Designing a minibinder against a Trichoderma EthD domain-containing protein

The target is an EthD domain-containing protein from Trichoderma: MASNVTVLYNQPAEGEYFNMDYYISTHMPLVNKQWGPFGLKSWQVIKFGPDAAFYGGVLMTWEKPEDAVNIMTAEVSKPVFEDVPNFTNLKPILLPSSILSSWEQ

The starting design is a 66-residue minibinder: SLLAEAKKLLSEIRGMSIPDAFQKLFDLFFDYFRNVKEETEESKEIGRTKKQALEELLEMIRKANQ

This is the structural model for those sequences.
């Protein structure tokens, strides 16, 4: 069964930032490079409206649930975590889940 | 301290839900990465403790998938 990890960021308050252009153009390609060989199958970057509970984040699909856990200590993850201050000072909220059903035209 | 947080997580992780354990383990690694700049004996013990907690989470996931 495919595993999903949803990463969410709260709406930035005073003194907080999230640079979506950097996230898409620089951070996510780095994620592809570092985690693609380790079970990351796909991702979708999302953004909510300014009145929503969250600002945005990413929907990540992993081949196995263990893959998302294993990358936490892997050396390949160090550049990914080091890059985070370049786009945000928010803490990510991680929501692991299973995909139970889907459809695509 | 990060060492105290890591030891607390290791002692508690088997009683957590997988989502809670996942978030707390991620937070610990993320905070470690931001706050530990040089290798010391304490940072090595933090690393070993975090790896033990990661192995516990992997076992919890493996059992849940059986």
């Amino acid at each position: 069964m495919a595993s999903n990890v949803t990463v969410l960021y709260n709406q930035p308050a005073e003194g907080e930032y999230f640079n979506m252009d950097y996230y898409i153009s620089t951070h996510m390609p780095l994620v592809n490079k570092q985690w693609g060989p380790f079970g990351l199958k796909s991702w979708q970057v999302i953004k909510f409206g300014p009145d929503a509970a969250f600002y945005g984040g990413v929907l990540m699909t992993w081949e196995k649930p263990e893959d998302a856990v294993n990358i936490m200590t892997a050396e390949v993850s160090k550049p990914v975590f080091e890059d985070v201050p370049n786009f945000t000072n928010l803490k990510p909220i991680l929501l692991p889940s299973s995909i139970l059903s889907s459809w695509e035209q | 301290s990060l060492l105290a947080e890591a030891k607390k997580l290791l002692s508690e992780i088997r009683g957590m839900s997988i989502p809670d354990a996942f978030q707390k383990l991620f937070d610990l690694f993320f905070d470690y990465f931001r706050n530990v700049k040089e290798e010391t004996e304490e940072s090595k013990e933090i690393g070993r403790t975090k790896k033990q907690a990661l192995e516990e989470l992997l076992e919890m996931i493996r059992k849940a998938n059986q």

Every structure and binding outcome here is a computed prediction, and nothing has been measured.

What do the binder mutations P19E and F33V do to target engagement? Predicted engagement weakens. In the starting design, binder P19 only grazes target P96, while F33 lies against target K78, F81 and E82. Valine may be too short to cover that patch, but the variant has no reliable modelled pose to confirm this. The start remains the working design.

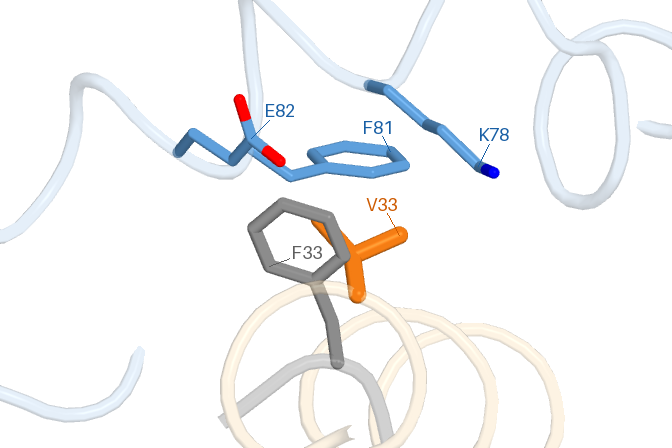
F33V is shown with target K78, F81 and E82, the old side chain in gray, the new one in orange and target residues in blue. Throughout, dashed lines are the polar contacts of just the one model drawn; only those that persist from model to model count as bonds in the text.

How do F33R and L58K alter the interaction? The predicted interaction is about the same, and neither mutation is kept. Arginine gives up the ring's packing on target K78, F81 and E82. On the binder's third helix, K58 lies against target E66 and V69 as leucine does, and hydrogen-bonds to target N70. A loss and a gain may cancel.

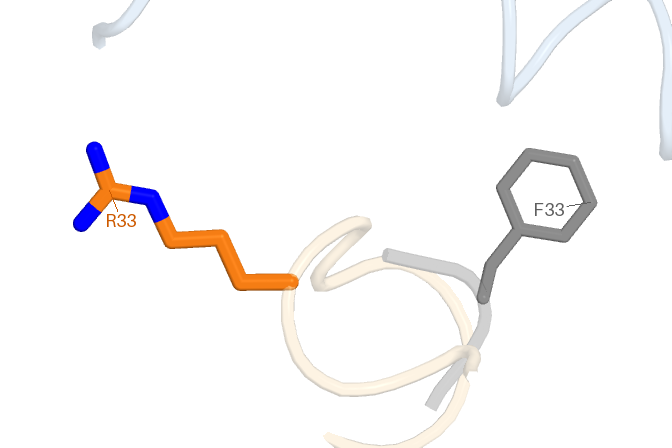
F33R is shown with the old binder laid onto the new pose and no target residue close enough to draw.

Does the binder attach better after F22D and F29Y? No, it is predicted to attach less well, and the variant is dropped. Binder F22 sits among target V5, A68, V69, M72, L94 and P96, while F29 touches target M72 and T73. No convincing pose emerges, but burying a charged aspartate in that nonpolar pocket would probably be costly.

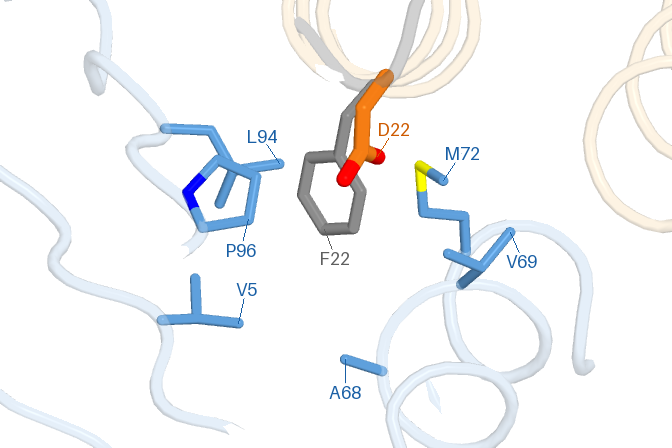
F22D is shown with target V5, A68, V69, M72, L94 and P96.

What is the consequence of F29S with E45K? Predicted binding is reduced, so the working design stands. Serine removes the ring that rests on target M72 and T73, and lysine reverses the charge at a binder position with no stable target contact. The variant cannot be placed reliably, leaving the cause unclear.

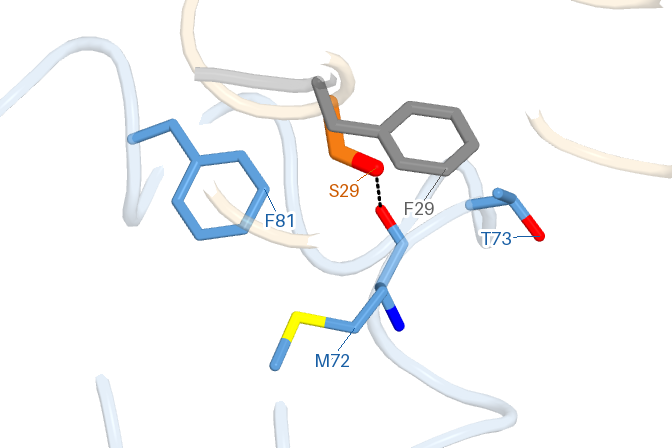
F29S is shown with target M72, T73 and F81.

How does predicted affinity change with F29S and F30M? It rises sharply. S29 keeps contact with target M72 and hydrogen-bonds to its backbone, while position 30 moves from target V84 to F81 and P92. Binder F33 and R34 gain contacts with target E75 and P85 respectively, though binder D31 loses its salt bridge to target K91.

Replacing adjacent rings with a small side chain and a flexible one may let the second helix settle better. Serine also appears in the previous, losing variant, so its value seems to depend on context. Both mutations enter the working design.

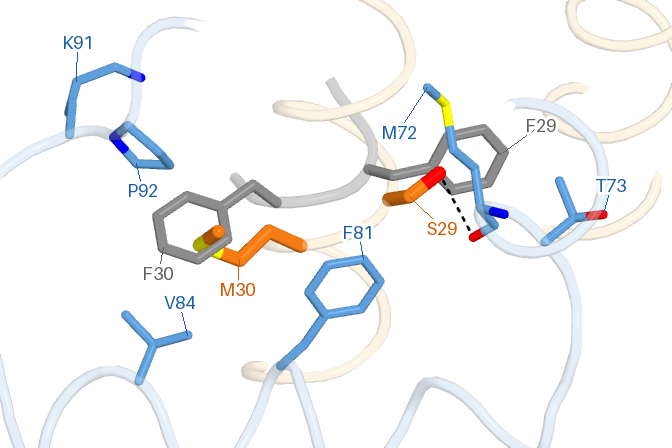
F30M and F29S are shown with target M72, T73, F81, V84, K91 and P92.

Would G47L and L58K strengthen the grip? No, the modelled grip weakens, and both are set aside. Binder position 47 makes no lasting target contact with either residue. K58 keeps target V69 but leaves E66 and hydrogen-bonds to T73. Binder F22 also loses target A68, and binder L54 loses target V69, suggesting a shift in how the helices sit.

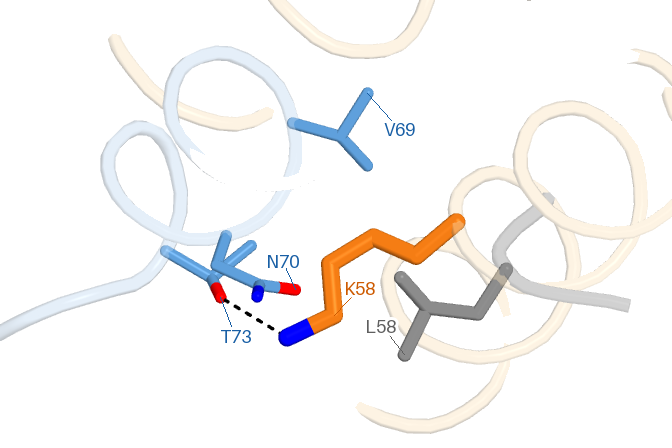
L58K is shown with target V69, N70 and T73, with the old binder laid onto the new pose.

What happens to engagement with F33W and L57Q? It is predicted to be much weaker, with no dependable pose, and the variant is discarded. Binder F33 fits against target T73, E75, K78 and F81, where tryptophan may be too bulky. Glutamine also puts a polar group where binder L57 meets the nonpolar target V69. Either could be responsible.

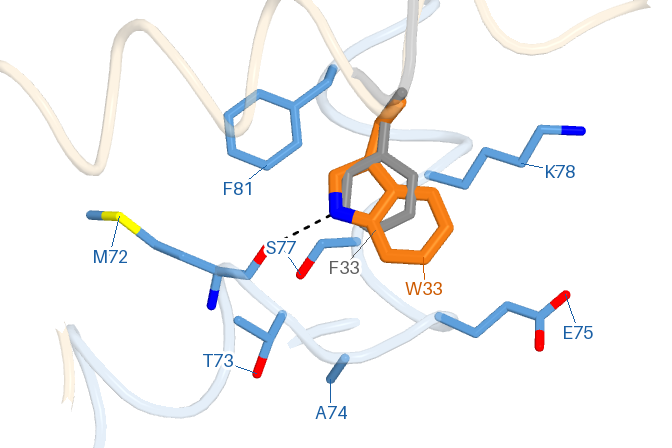
F33W is shown with target residues including T73, E75, K78 and F81.

How do D27Y and M30L affect the interaction? The computed interaction is greatly diminished, and neither is kept. Tyrosine cannot form the salt bridge that binder D27 makes with target K91. Branched leucine may also fail to follow methionine's path to target F81 and P92, although there is no trustworthy pose to check.

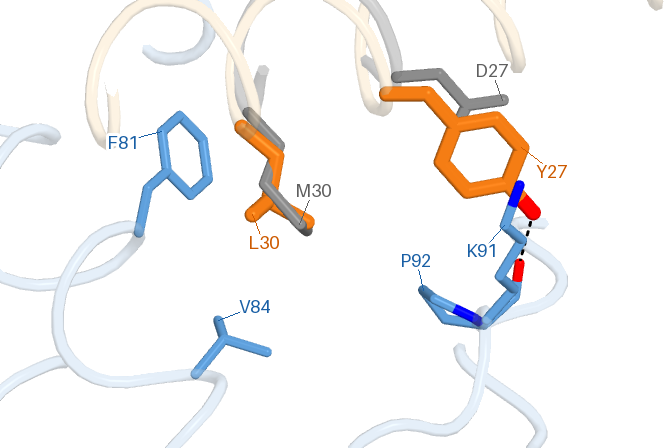
M30L and D27Y are shown with target F81, V84, K91 and P92.

Is attachment better after S29L and R34I? No, predicted attachment is far poorer, and the working design stays. L29 touches target M72 and T73 but has no hydroxyl to bond with the M72 backbone. I34 keeps target P85 and loses F81. Binder F33 also comes away from target T73 and E75, as though the added bulk at position 29 props the helix up.

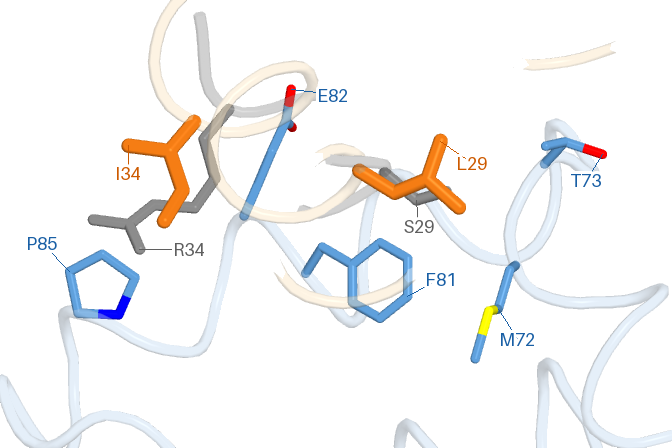
S29L and R34I are shown with target M72, T73, F81, E82 and P85.

What do F33Y and R34M mean for binding? Predicted binding is essentially unaltered, so the pair is not adopted. Y33 retains the ring's contacts with target K78 and F81 and adds hydrogen bonds to the backbone of target T73 and A74. M34 holds target P85 but loses F81. Tyrosine appears to fit, yet extra hydrogen bonds need not bring a net gain.

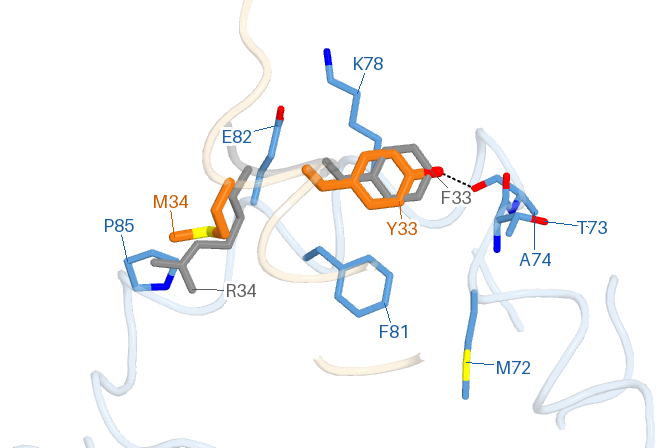
F33Y and R34M are shown with target residues including T73, A74, K78, F81 and P85.

Where does predicted affinity go with L54A and N65Q? It falls steeply, and the variant is dropped. Alanine gives up the contacts of binder L54 with target V69, N70 and T73, and binder L57 loses V69 too. Q65 reaches target P65 and hydrogen-bonds to its backbone. In this pairing, that bond apparently cannot offset the thinner packing along the third helix.

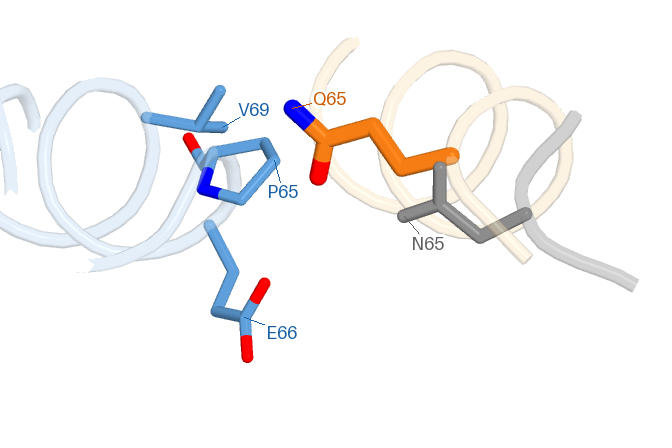
N65Q is shown with target P65, E66 and V69, with the old binder laid onto the new pose.

Would R34V and I61V tighten the binder's hold? No, the predicted hold is much weaker, and neither is retained. V34 keeps target F81 but trades P85 for E82, while V61 settles against target V69. Binder F22, M30 and L54 lose target A68, P92 and V69 respectively. These losses may matter, as may valine's poor helix-forming tendency.

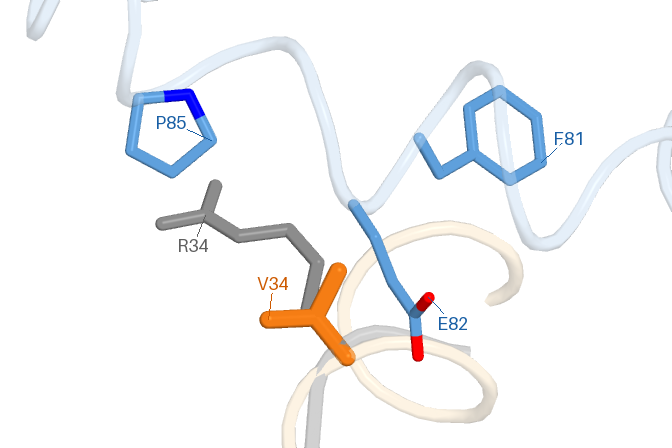
R34V is shown with target F81, E82 and P85.

How does engagement respond to F22V and L25Y? It is expected to weaken greatly, so the working design is unchanged. V22 still reaches target V69 and P96 but no longer V5, A68, M72 or L94. Binder position 25 shifts from target M72 to T73. An underfilled pocket is a likely cause, though the mutations are not tested separately.

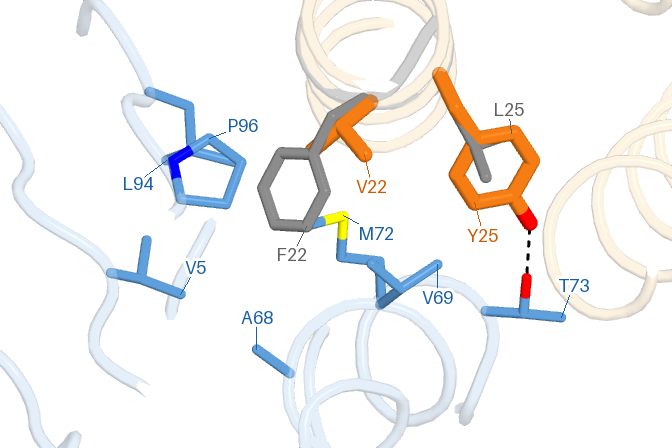
F22V and L25Y are shown with target V5, A68, V69, M72, T73, L94 and P96.

What becomes of the interaction with M30L and L57H? The predicted interaction is strongly diminished, no clear pose forms, and both are rejected. The mutations replace the methionine lying on target F81 and P92 and put a more polar ring at the position facing target V69. Both variants carrying M30L fare badly, which casts suspicion on it, but each also changes another contact residue.

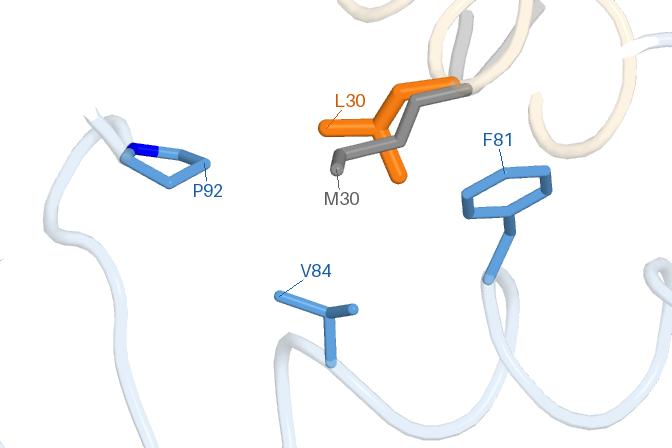
M30L is shown with target F81, V84 and P92.

Does the binder attach better with L54A and L58K together? Yes, it is predicted to attach better, and both join the working design. A54 only brushes target V69 and T73, while K58 lies along target E66, V69 and N70 and hydrogen-bonds to N70. Binder K50 gains a bond to the backbone of target M72, and binder S29 and M30 add target F81 and V84 respectively.

Each mutation has appeared in a losing variant with a different partner. One reading is that alanine frees room near target N70 and lysine makes use of it.

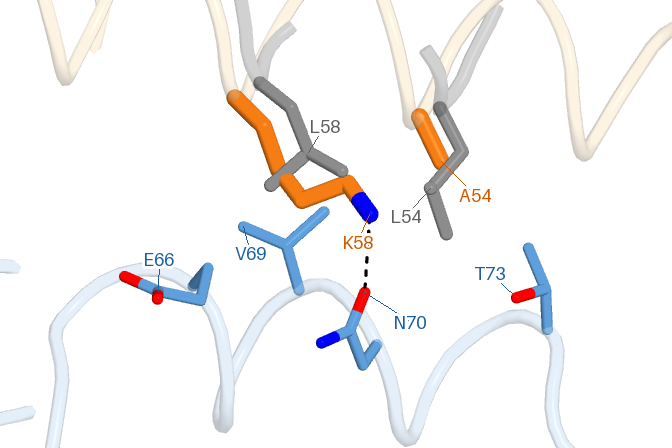
L58K and L54A are shown with target E66, V69, N70 and T73.

What follows from S11A and K50L? Predicted binding is enhanced, and both are carried forward. L50 gives up the bond to target M72 and only skims T73, but binder K51 now bonds to the backbone of target T73, and binder F33 gains target T73 and A74. Binder S29 loses its hydrogen bond, which thus seems dispensable. Position 11 has no persistent target contact, though alanine may steady the first helix. The contacts do not settle which mutation helps.

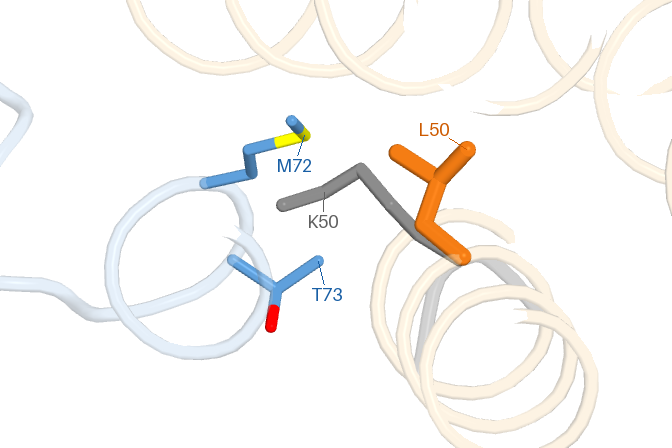
K50L is shown with target M72 and T73.

Would Q23V and F26I make the grip firmer? No, the computed grip is far weaker, and the variant is discarded. The amide of binder Q23 hydrogen-bonds to the backbone of target P92 and L94, whereas valine merely rests on L94. I26 keeps target M72 and L94 but loses the ring's reach to F81 and P92. Both losses plausibly contribute.

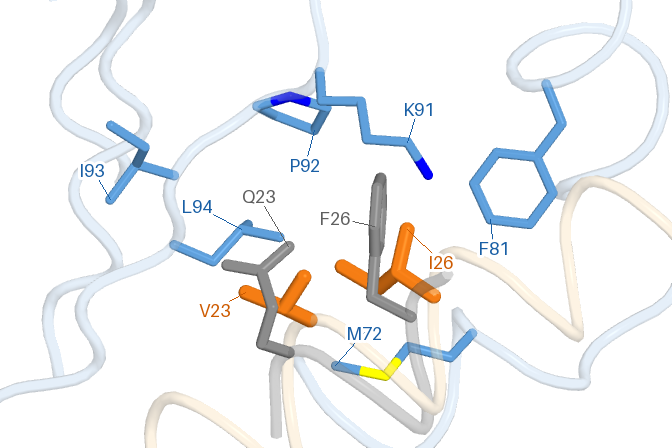
F26I and Q23V are shown with target residues including M72, F81, P92 and L94.

What do S29F and K51L do to engagement? Predicted engagement weakens, and neither is kept. F29 touches target T73 as well as M72, but binder M30 comes off target V84. L51 still lies on target T73 but cannot hydrogen-bond to it. Renewed crowding, the missing bond or both could explain the decline.

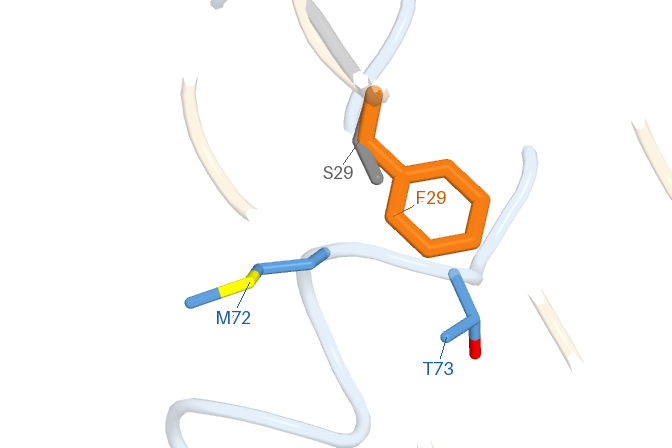
S29F is shown with target M72 and T73.

The best design overall carries S11A, F29S, F30M, K50L, L54A and L58K. It has a confidently modelled interface and is predicted to bind far better than the start: SLLAEAKKLLAEIRGMSIPDAFQKLFDLSMDYFRNVKEETEESKEIGRTLKQAAEELKEMIRKANQ

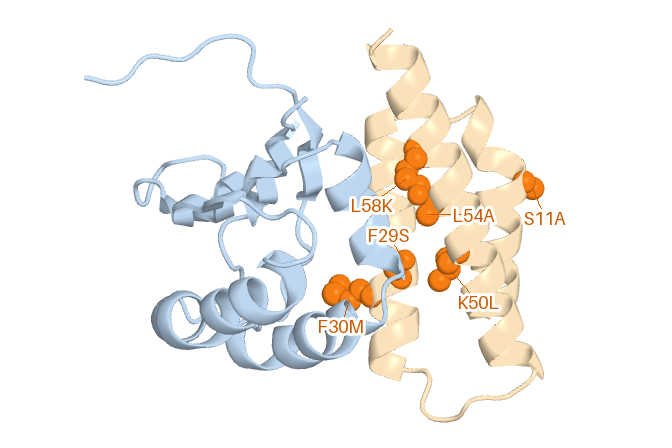
The final complex is shown with the target in pale blue, the binder in pale orange and the side chains that differ from the start as orange spheres.

The predictions favor a binder whose second helix carries most of the interface with well-placed aromatic rings. Binder F22 fills the nonpolar pocket around target V69, M72 and L94, and F26 spans target M72, F81, P92 and L94. Phenylalanine at binder position 33, or perhaps tyrosine, covers target K78 and F81. Between these rings, the preferred pair is a small serine at 29 and a flexible methionine at 30. Around them, binder Q23 bonds to the target backbone, D27 pairs with target K91, L25 touches target M72, and the long R34 lies on target F81 and P85.

On the binder's third helix, the predictions favor leucine at 57 against target V69, lysine at 51 bonding to target T73, and alanine at 54 combined with a lysine at 58 that reaches target N70.

Because the mutations come in pairs, the cautions about single positions are inferences. The predictions lean toward binders that avoid a small or charged residue at 22, a smaller side chain at 26, bulk at 29, leucine at 30, valine or tryptophan at 33, valine or isoleucine at 34, polar residues at 57, and the loss of the polar contacts at 23 and 27.